# Nanobody against MspJ: design notebook

The target is massive surface protein MspJ from the bacterium *Metamycoplasma arthritidis*; the sequence here may be a single domain of it. The binder is a nanobody, a small antibody domain that reaches its target mainly through three loops, CDR1 to CDR3. Every structure and every binding effect in these pages is inferred by computation; none has been observed in an experiment. Residue numbers count straight along each chain, not by an antibody scheme.

Target sequence: MTLLRNYKMPLTRAKKHWKKVKKKEQKIIEANNALIKKVNELVAKITKDVNDANRLSTQSEDSLINSTKVALEEDIKQAEKLAKQAEDATLLAEVNKVNDAKNKGEEALKKINEIIVQKQAIELAKLELQKSLSELNKATKNANLADDESTLPTAIASLTSVIANSNTTLAKYEDLKENEVIKPHYDALKNYLAKEAKNALEQAKNRQEVKSKPKPKLIKI

Starting binder sequence: QVQLVETGGGLVQPGGSLRLSCAASGFIFGFHGMGWARQVPGKGLEWVSYIGILNTAKYQDSVKGRFTISRDNAKSTVYLQMNSLKPEDTAVYYCATVEAIINGRPTFDSWGQGTQVTVSS

Predicted complex (target, then binder):
Amino acid sequence: MTLLRNYKMPLTRAKKHWKKVKKKEQKIIEANNALIKKVNELVAKITKDVNDANRLSTQSEDSLINSTKVALEEDIKQAEKLAKQAEDATLLAEVNKVNDAKNKGEEALKKINEIIVQKQAIELAKLELQKSLSELNKATKNANLADDESTLPTAIASLTSVIANSNTTLAKYEDLKENEVIKPHYDALKNYLAKEAKNALEQAKNRQEVKSKPKPKLIKI
Amino acid sequence: QVQLVETGGGLVQPGGSLRLSCAASGFIFGFHGMGWARQVPGKGLEWVSYIGILNTAKYQDSVKGRFTISRDNAKSTVYLQMNSLKPEDTAVYYCATVEAIINGRPTFDSWGQGTQVTVSS
Repeated sequence: MTLLRNYKMPLTRAKKHWKKVKKKEQKIIEANNALIKKVNELVAKITKDVNDANRLSTQSEDSLINSTKVALEEDIKQAEKLAKQAEDATLLAEVNKVNDAKNKGEEALKKINEIIVQKQAIELAKLELQKSLSELNKATKNANLADDESTLPTAIASLTSVIANSNTTLAKYEDLKENEVIKPHYDALKNYLAKEAKNALEQAKNRQEVKSKPKPKLIKI
Repeated sequence: QVQLVETGGGLVQPGGSLRLSCAASGFIFGFHGMGWARQVPGKGLEWVSYIGILNTAKYQDSVKGRFTISRDNAKSTVYLQMNSLKPEDTAVYYCATVEAIINGRPTFDSWGQGTQVTVSS
């Protein structure tokens, strides 16, 4: 610290000081270049993960949807971290790059979350259609088995009620009837309703009508 | 408890636009179709539009090409963009959950309190 010379240091000491300053500047340049490289690598990774997300649909496997979601969530975390580091280093171009990529990642993540909700809703619709067909099948078989005054009224009432419920379920999911997951279950319920259930109800009502004469003799079987 | 709260109604001149919003709570929003109905003075209640759980949108004939329904499941909100408004669009507009589709028309289960839309010079 040679304050008496205000504007010059000895030549040897000036050279040593200048080398030390250059060395510090070179370390800053190297750190900034490493950070720029990390930003560029993350932007490329986000671009790839966004492209993978854009190929997802409700037909995609759950494991692929989940792994893509997890990758984007980690990408967004890393983007926040690198944006802070780039801001601290005054690397404004890199702040803009990584925030741009982060925004695209967040939009892709929103799309993935929507696909997850839609897949859950499709699964619920499938299960309700399957349950409705199971109940309709049971009531149809009971109506076909019923053959006397003790069983026919109950079987007819039950099948009539379950037919009404099946029609309600078809109406509830009518806007999904062409969805690839739903269509087999929707059509199975619709077709069973139009054939087996309808025929069973008609035949049970006919057996009840034939047996309902005002003064019938008991028929021994 | 299902809650549906409509906003965005008001007074507008013919040819104008309004955007209605419906904030939903108390149920799993993404599992339900959503729709709009309106109470037209002297004509009763009629459906306007509905949107399914896969975002398929349907409209009554009198509003096709002028109205657009959309939904945002992350915000549990359904919207109705109403363009090229006419005096006959004057009504109380209700947001509702879709119960069923019968002969191409929705029935509704849960209802909001409504928002007034008035189209007048």

The site is almost entirely helical. One stretch of the target runs from Glu114 to Leu124, another from Thr168 to Leu176, with Asn179 in a loop just beyond. Greasy residues (Val117, Ala121, Ile122, Leu124, Ala171, Leu176) sit among charged ones (Glu114, Lys172, Glu174, Asp175).

In the starting model, binder Phe31 in CDR1 rests against target Gln120, Ala121 and Leu124. In CDR2, Ile53 covers Ala121 and Leu176, while Leu54 lies against Gln118, Ile122 and Leu176. In CDR3, Ala100 touches Ala171, and Ile101 pairs backbone to backbone with Ala171 while leaning on Glu174. From the framework, Asp72 forms a salt bridge with Lys110, and Asn73 hydrogen-bonds to Glu114. Each step below makes its change on the best design so far, which at first is this one.

## Step 1: CDR3 positions 100 and 101

Entry: alanine 100 to leucine with isoleucine 101 to glycine, binder against the target: a predicted regression from the best design so far, which stays as it is. Ala100 sits on target Ala171, and Ile101 holds both Ala171 and Glu174. With the pair in place, the model no longer settles on a trustworthy placement, so no new contacts can be read. One change adds bulk and the other removes a whole side chain; the pair does not show which matters more.

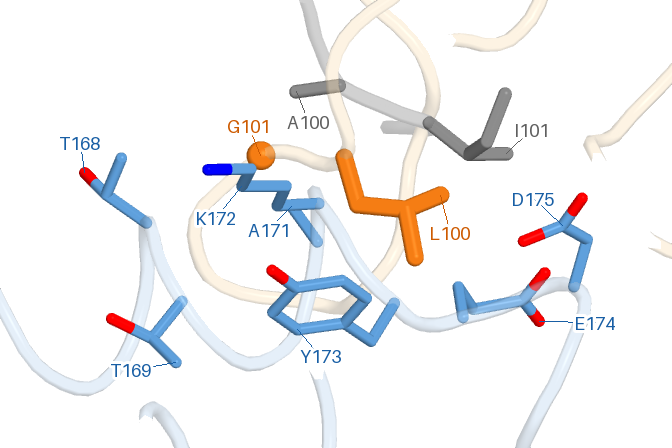
Alanine 100 to leucine and isoleucine 101 to glycine, laid onto the earlier design's pose near target Ala171, Lys172 and Glu174, with the old side chains gray, the new ones orange and the target's residues blue. In every panel, a dashed line is a polar contact in that particular model; the text goes by what most predictions agree on, which may be fewer bonds.

## Step 2: CDR3 position 101

If isoleucine 101 is changed to valine, the predicted verdict for binding is impairment, and the change is not kept. Isoleucine leans on target Glu174 and shares a backbone pairing with Ala171. With valine the placement becomes uncertain and neither contact can be relied on. Valine is also greasy but slightly smaller, so it may simply fill this spot less well.

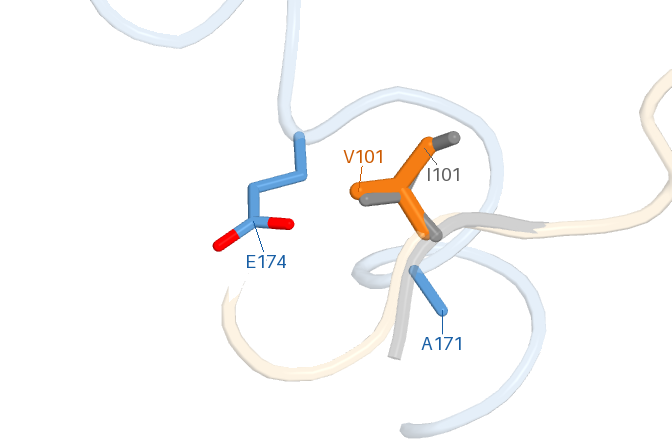
Isoleucine 101 to valine, with target Ala171 and Glu174.

## Step 3: CDR2 position 55

In the event of asparagine 55 to serine, affinity for the target will probably stay about where it is; the best design so far is unchanged. Asn55 only grazes target Glu114 and Gln118, and Ser55 still grazes Gln118. One small polar side chain replaces another at the edge of the contact, which plausibly leaves little to gain or lose.

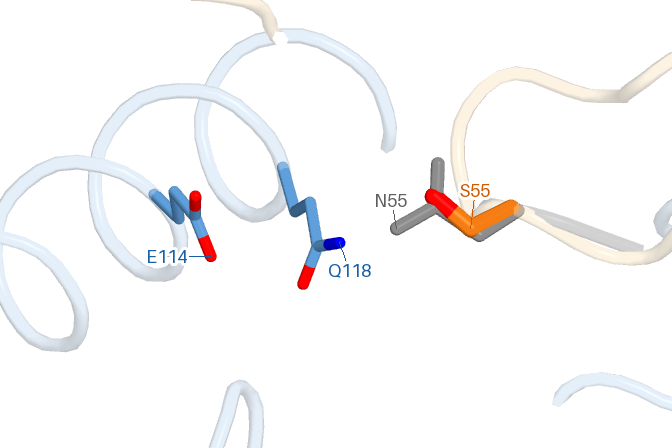
Asparagine 55 to serine, with target Glu114 and Gln118.

## Step 4: CDR3 position 100

Should alanine 100 become glycine, recognition of the target is predicted to improve by a large margin, and the glycine is carried forward. Ala100 rests on target Ala171; Gly100, with no side chain beyond hydrogen, makes only light contact with Ala171 and Lys172. The gain therefore does not come from added contact here. A likely reading is that space is tight and the smallest residue suits it.

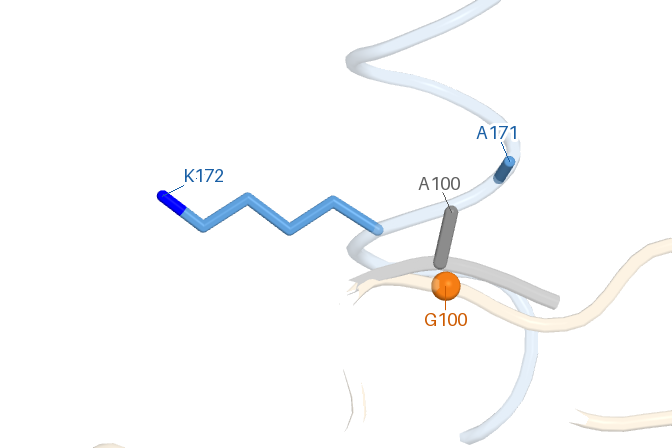
Alanine 100 to glycine, with target Ala171 and Lys172.

## Step 5: CDR2 position 55 and CDR3 position 100

Entry: asparagine 55 to threonine with glycine 100 to aspartate, binder against the target: a large predicted regression from the best design so far, which stands. Asn55 lightly meets target Glu114 and Gln118, and Gly100 lies close to Ala171 and Lys172. With both changes, the model finds no placement it can trust. Aspartate brings size and negative charge to a spot held by glycine, but this pair alone cannot apportion the loss.

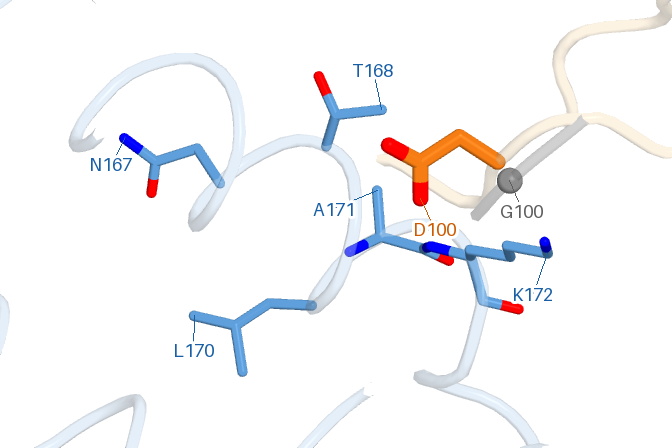
Glycine 100 to aspartate, laid onto the earlier design's pose, with target Ala171 and Lys172 among the residues drawn.

## Step 6: CDR2 position 54

If leucine 54 is changed to tyrosine, the predicted verdict for binding is severe impairment, and leucine stays. Leu54 nestles against target Gln118, Ile122 and Leu176. With tyrosine, the modelled placement falls apart and those contacts cannot be counted on. Tyrosine is larger and carries a polar hydroxyl, so it probably suits this mostly greasy spot less well than leucine.

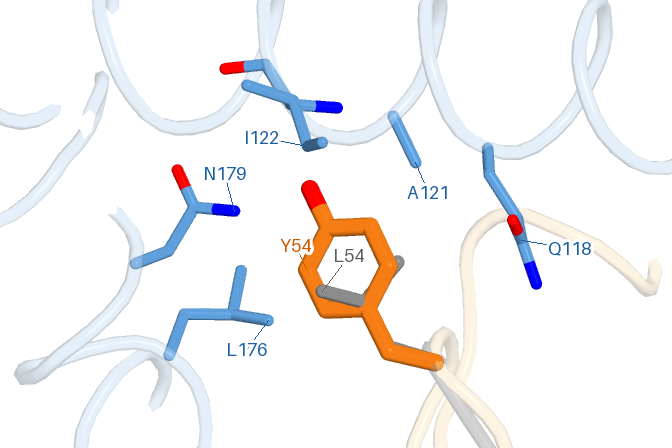
Leucine 54 to tyrosine, laid onto the earlier design's pose, with target Gln118, Ile122 and Leu176 among the residues drawn.

## Step 7: CDR2 position 53 and CDR3 position 101

In the event of isoleucine 53 to arginine with isoleucine 101 to arginine, affinity for the target will probably decrease, and neither change is kept. Ile53 covers target Ala121. Arg53 still does, and also reaches Tyr173 and Leu176, hydrogen-bonds to the backbone of Lys172 and forms a salt bridge with Asp175. Arg101 keeps the backbone pairing with Ala171 and adds a salt bridge to Glu174. On paper the contacts look richer, so they do not explain the predicted loss.

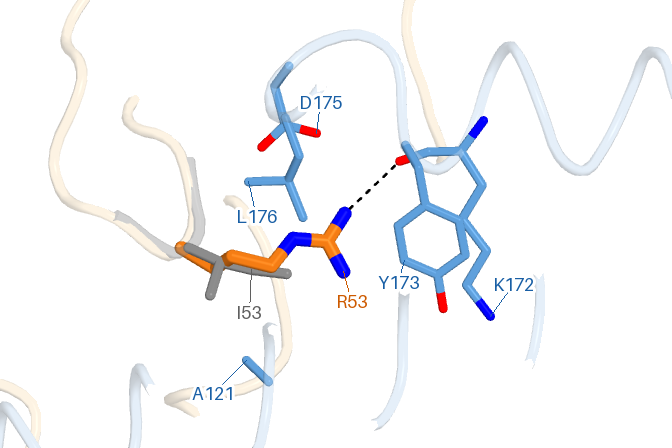
Isoleucine 53 to arginine, with target Ala121, Lys172, Tyr173, Asp175 and Leu176.

## Step 8: CDR1 position 30 and CDR3 position 99

Should glycine 30 become serine and glutamate 99 become methionine, recognition of the target is predicted to continue much as before, and the best design so far stays as it is. Residue 30 brushes target Val117 and Ala121 with either side chain, and residue 99 brushes Lys172 with either. Glutamate's negative charge might be expected to favor nearby Lys172, yet the contact is slight, and losing that charge makes no clear difference within this pair.

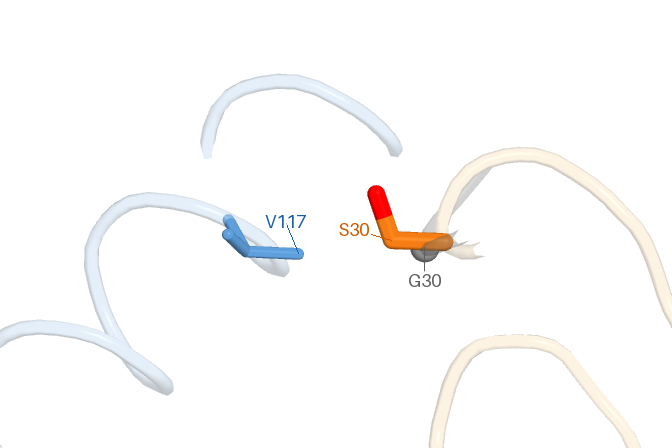
Glycine 30 to serine, with target Val117.

## Step 9: CDR2 position 52 and CDR3 position 101

Entry: glycine 52 to leucine with isoleucine 101 to glycine, binder against the target: a large predicted regression from the best design so far, which is retained. Gly52 lies lightly beside target Asp175, while Ile101 is engaged with Ala171 and Glu174. Once both change, no dependable placement emerges. Leucine puts a greasy side chain near a charged residue, and glycine strips one away from Glu174; either could contribute, and the pair does not separate them.

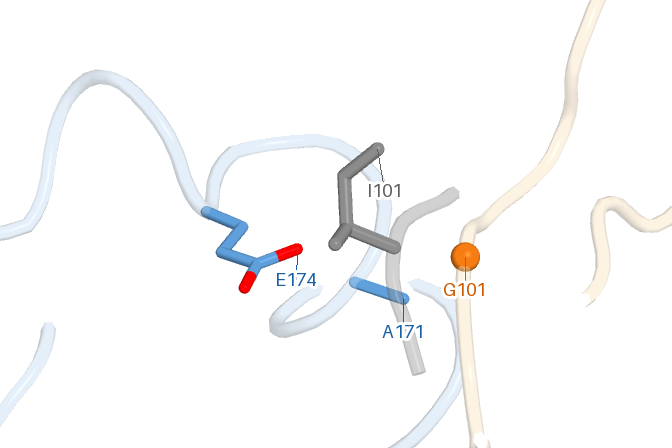
Isoleucine 101 to glycine, with target Ala171 and Glu174.

## Step 10: CDR1 position 28 and CDR3 position 100

If isoleucine 28 is changed to threonine and glycine 100 to alanine, the predicted verdict for binding is impairment, and both are dropped. Residue 28 has no steady contact with the target before or after. Ala100 rests on target Ala171 again, where Gly100 only skims Ala171 and Lys172. The loss agrees with step 4, where alanine and glycine are compared alone at this position, though threonine 28 may also contribute.

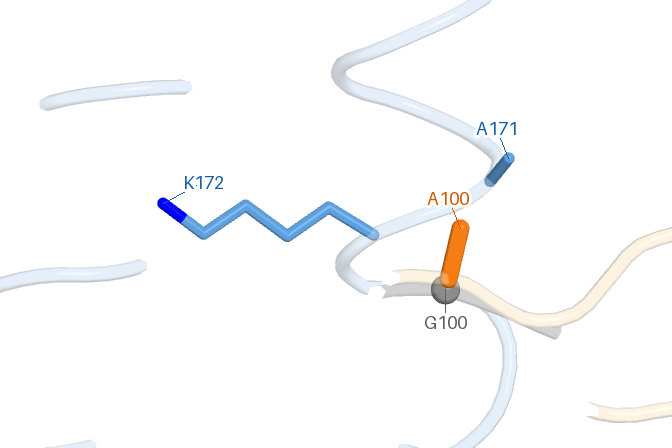
Glycine 100 to alanine, with target Ala171 and Lys172.

## Step 11: CDR3 position 100

In the event of glycine 100 to aspartate, affinity for the target will probably decrease sharply, and glycine remains. Its light contact with target Ala171 and Lys172 gives way to a placement the model cannot vouch for. This is the aspartate of step 5 without its partner, so it is enough to cause a large predicted loss by itself. Size is the likeliest objection, and the nearby positive charge of Lys172 does not rescue it.

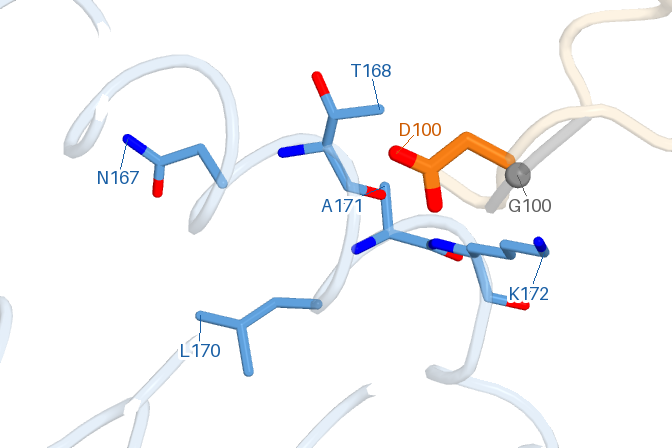
Glycine 100 to aspartate, laid onto the earlier design's pose, with target Ala171 and Lys172 among the residues drawn.

## Step 12: CDR2 position 53

Should isoleucine 53 become arginine, recognition of the target is predicted to improve, and the arginine is carried forward. Ile53 lies on target Ala121. Arg53 instead lies along Tyr173 and Leu176, its side chain hydrogen-bonds to the backbone of Lys172, and it forms a salt bridge with Asp175; its own backbone also hydrogen-bonds to Asp175. Nearby, Leu54 gains contact with Asn179, and Ile101 with Asp175. Positive charge facing negative Asp175 is the natural explanation. Since arginine 53 helps alone, arginine 101 becomes the likely source of the loss in step 7.

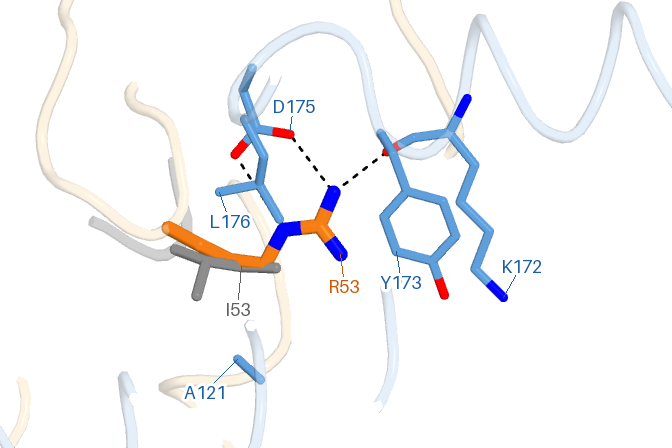
Isoleucine 53 to arginine, with target Ala121, Lys172, Tyr173, Asp175 and Leu176.

## Step 13: CDR2 positions 53 and 55

Entry: arginine 53 to isoleucine with asparagine 55 to leucine, binder against the target: a predicted regression from the best design so far, which keeps its arginine. Ile53 returns to target Ala121 and Leu176, giving up the salt bridge with Asp175 and the hydrogen bonds to Lys172 and Asp175. Ile101 also loses its contact with Asp175. Leu55 grazes Glu114 and Gln118 just as Asn55 does. Losing the charge pairing fits the result and mirrors step 12, but leucine 55 is not tested apart.

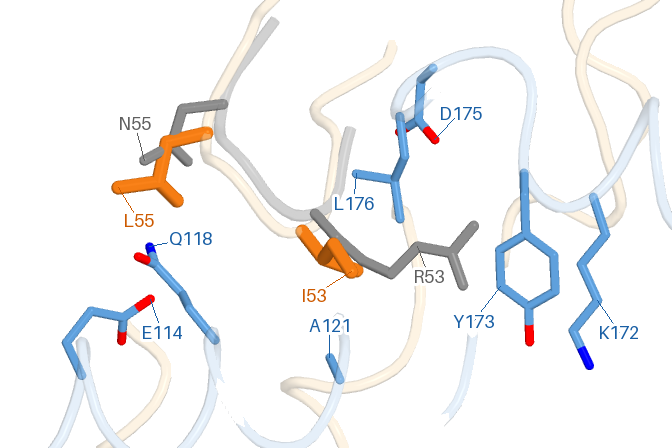
Arginine 53 to isoleucine and asparagine 55 to leucine, with target Glu114, Gln118, Lys172 and Asp175 among the residues drawn.

## Step 14: CDR1 position 33 and CDR3 position 102

If glycine 33 is changed to alanine and isoleucine 102 to arginine, the predicted verdict for binding is improvement, and both are carried forward. Gly33 has no steady contact with the target; Ala33 just reaches Asp175. Residue 102 rests on Ala171 as isoleucine and still does as arginine. Elsewhere Phe31 loses contact with Val117, and Ile101 with Asp175. These contacts do not account for the gain, and the pair leaves open which change brings it.

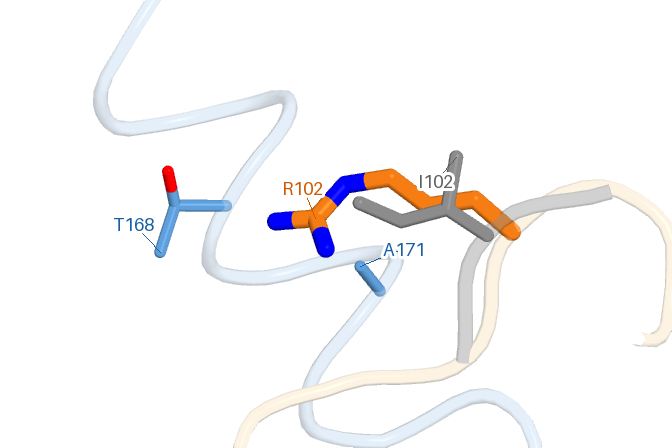
Isoleucine 102 to arginine, with target Thr168 and Ala171.

## Step 15: CDR2 position 53

In the event of arginine 53 to aspartate, affinity for the target will probably decrease sharply, and arginine stays. Arg53 holds target Asp175 by a salt bridge and lies against Tyr173 and Leu176. With aspartate, the model reaches no reliable placement. Aspartate reverses the charge, so a negative side chain would face negative Asp175, and repulsion is the likely cause.

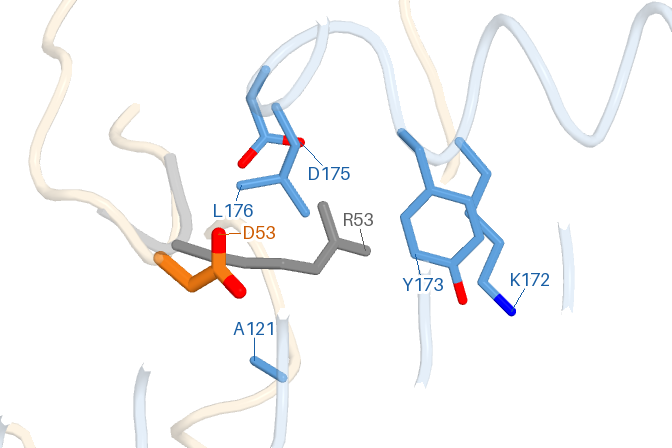
Arginine 53 to aspartate, laid onto the earlier design's pose, with target Lys172, Tyr173, Asp175 and Leu176 among the residues drawn.

## The best design overall

The best design is the one reached at step 14. It differs from the start by alanine 33, arginine 53, glycine 100 and arginine 102, and is predicted to bind far better than the start.

Final binder sequence: QVQLVETGGGLVQPGGSLRLSCAASGFIFGFHAMGWARQVPGKGLEWVSYIGRLNTAKYQDSVKGRFTISRDNAKSTVYLQMNSLKPEDTAVYYCATVEGIRNGRPTFDSWGQGTQVTVSS

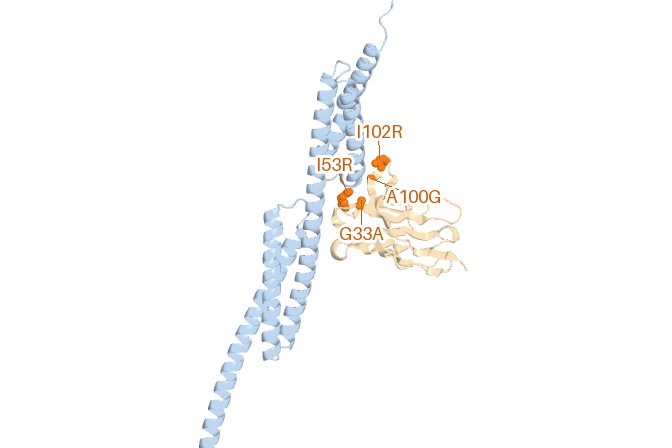
The whole final complex, with the target pale blue, the binder pale orange, and the side chains that differ from the start shown as orange spheres.

## What this target wants from a binder

The predictions favor a binder that combines greasy contacts with one well-placed positive charge. At position 53, they favor arginine, which can pair with target Asp175 and lie along Tyr173 and Leu176; isoleucine is weaker, and aspartate is much worse. At position 54, leucine suits Gln118, Ile122 and Leu176, and tyrosine should be avoided.

At position 100, beside Ala171 and Lys172, the predictions favor glycine. Alanine is clearly worse, aspartate fails even alone, and leucine fares badly in a pair, all consistent with tight space. At position 101, isoleucine is the safest choice against Ala171 and Glu174: valine alone is worse, while glycine and arginine appear only in losing pairs.

Phe31, against Gln120, Ala121 and Leu124, and Asn73, bonded to Glu114, belong to the final interface but are never varied, so their importance is untested. Position 55 tolerates serine, as befits its slight contact. Alanine 33 and arginine 102 are worth keeping together, since nothing here shows what either does alone.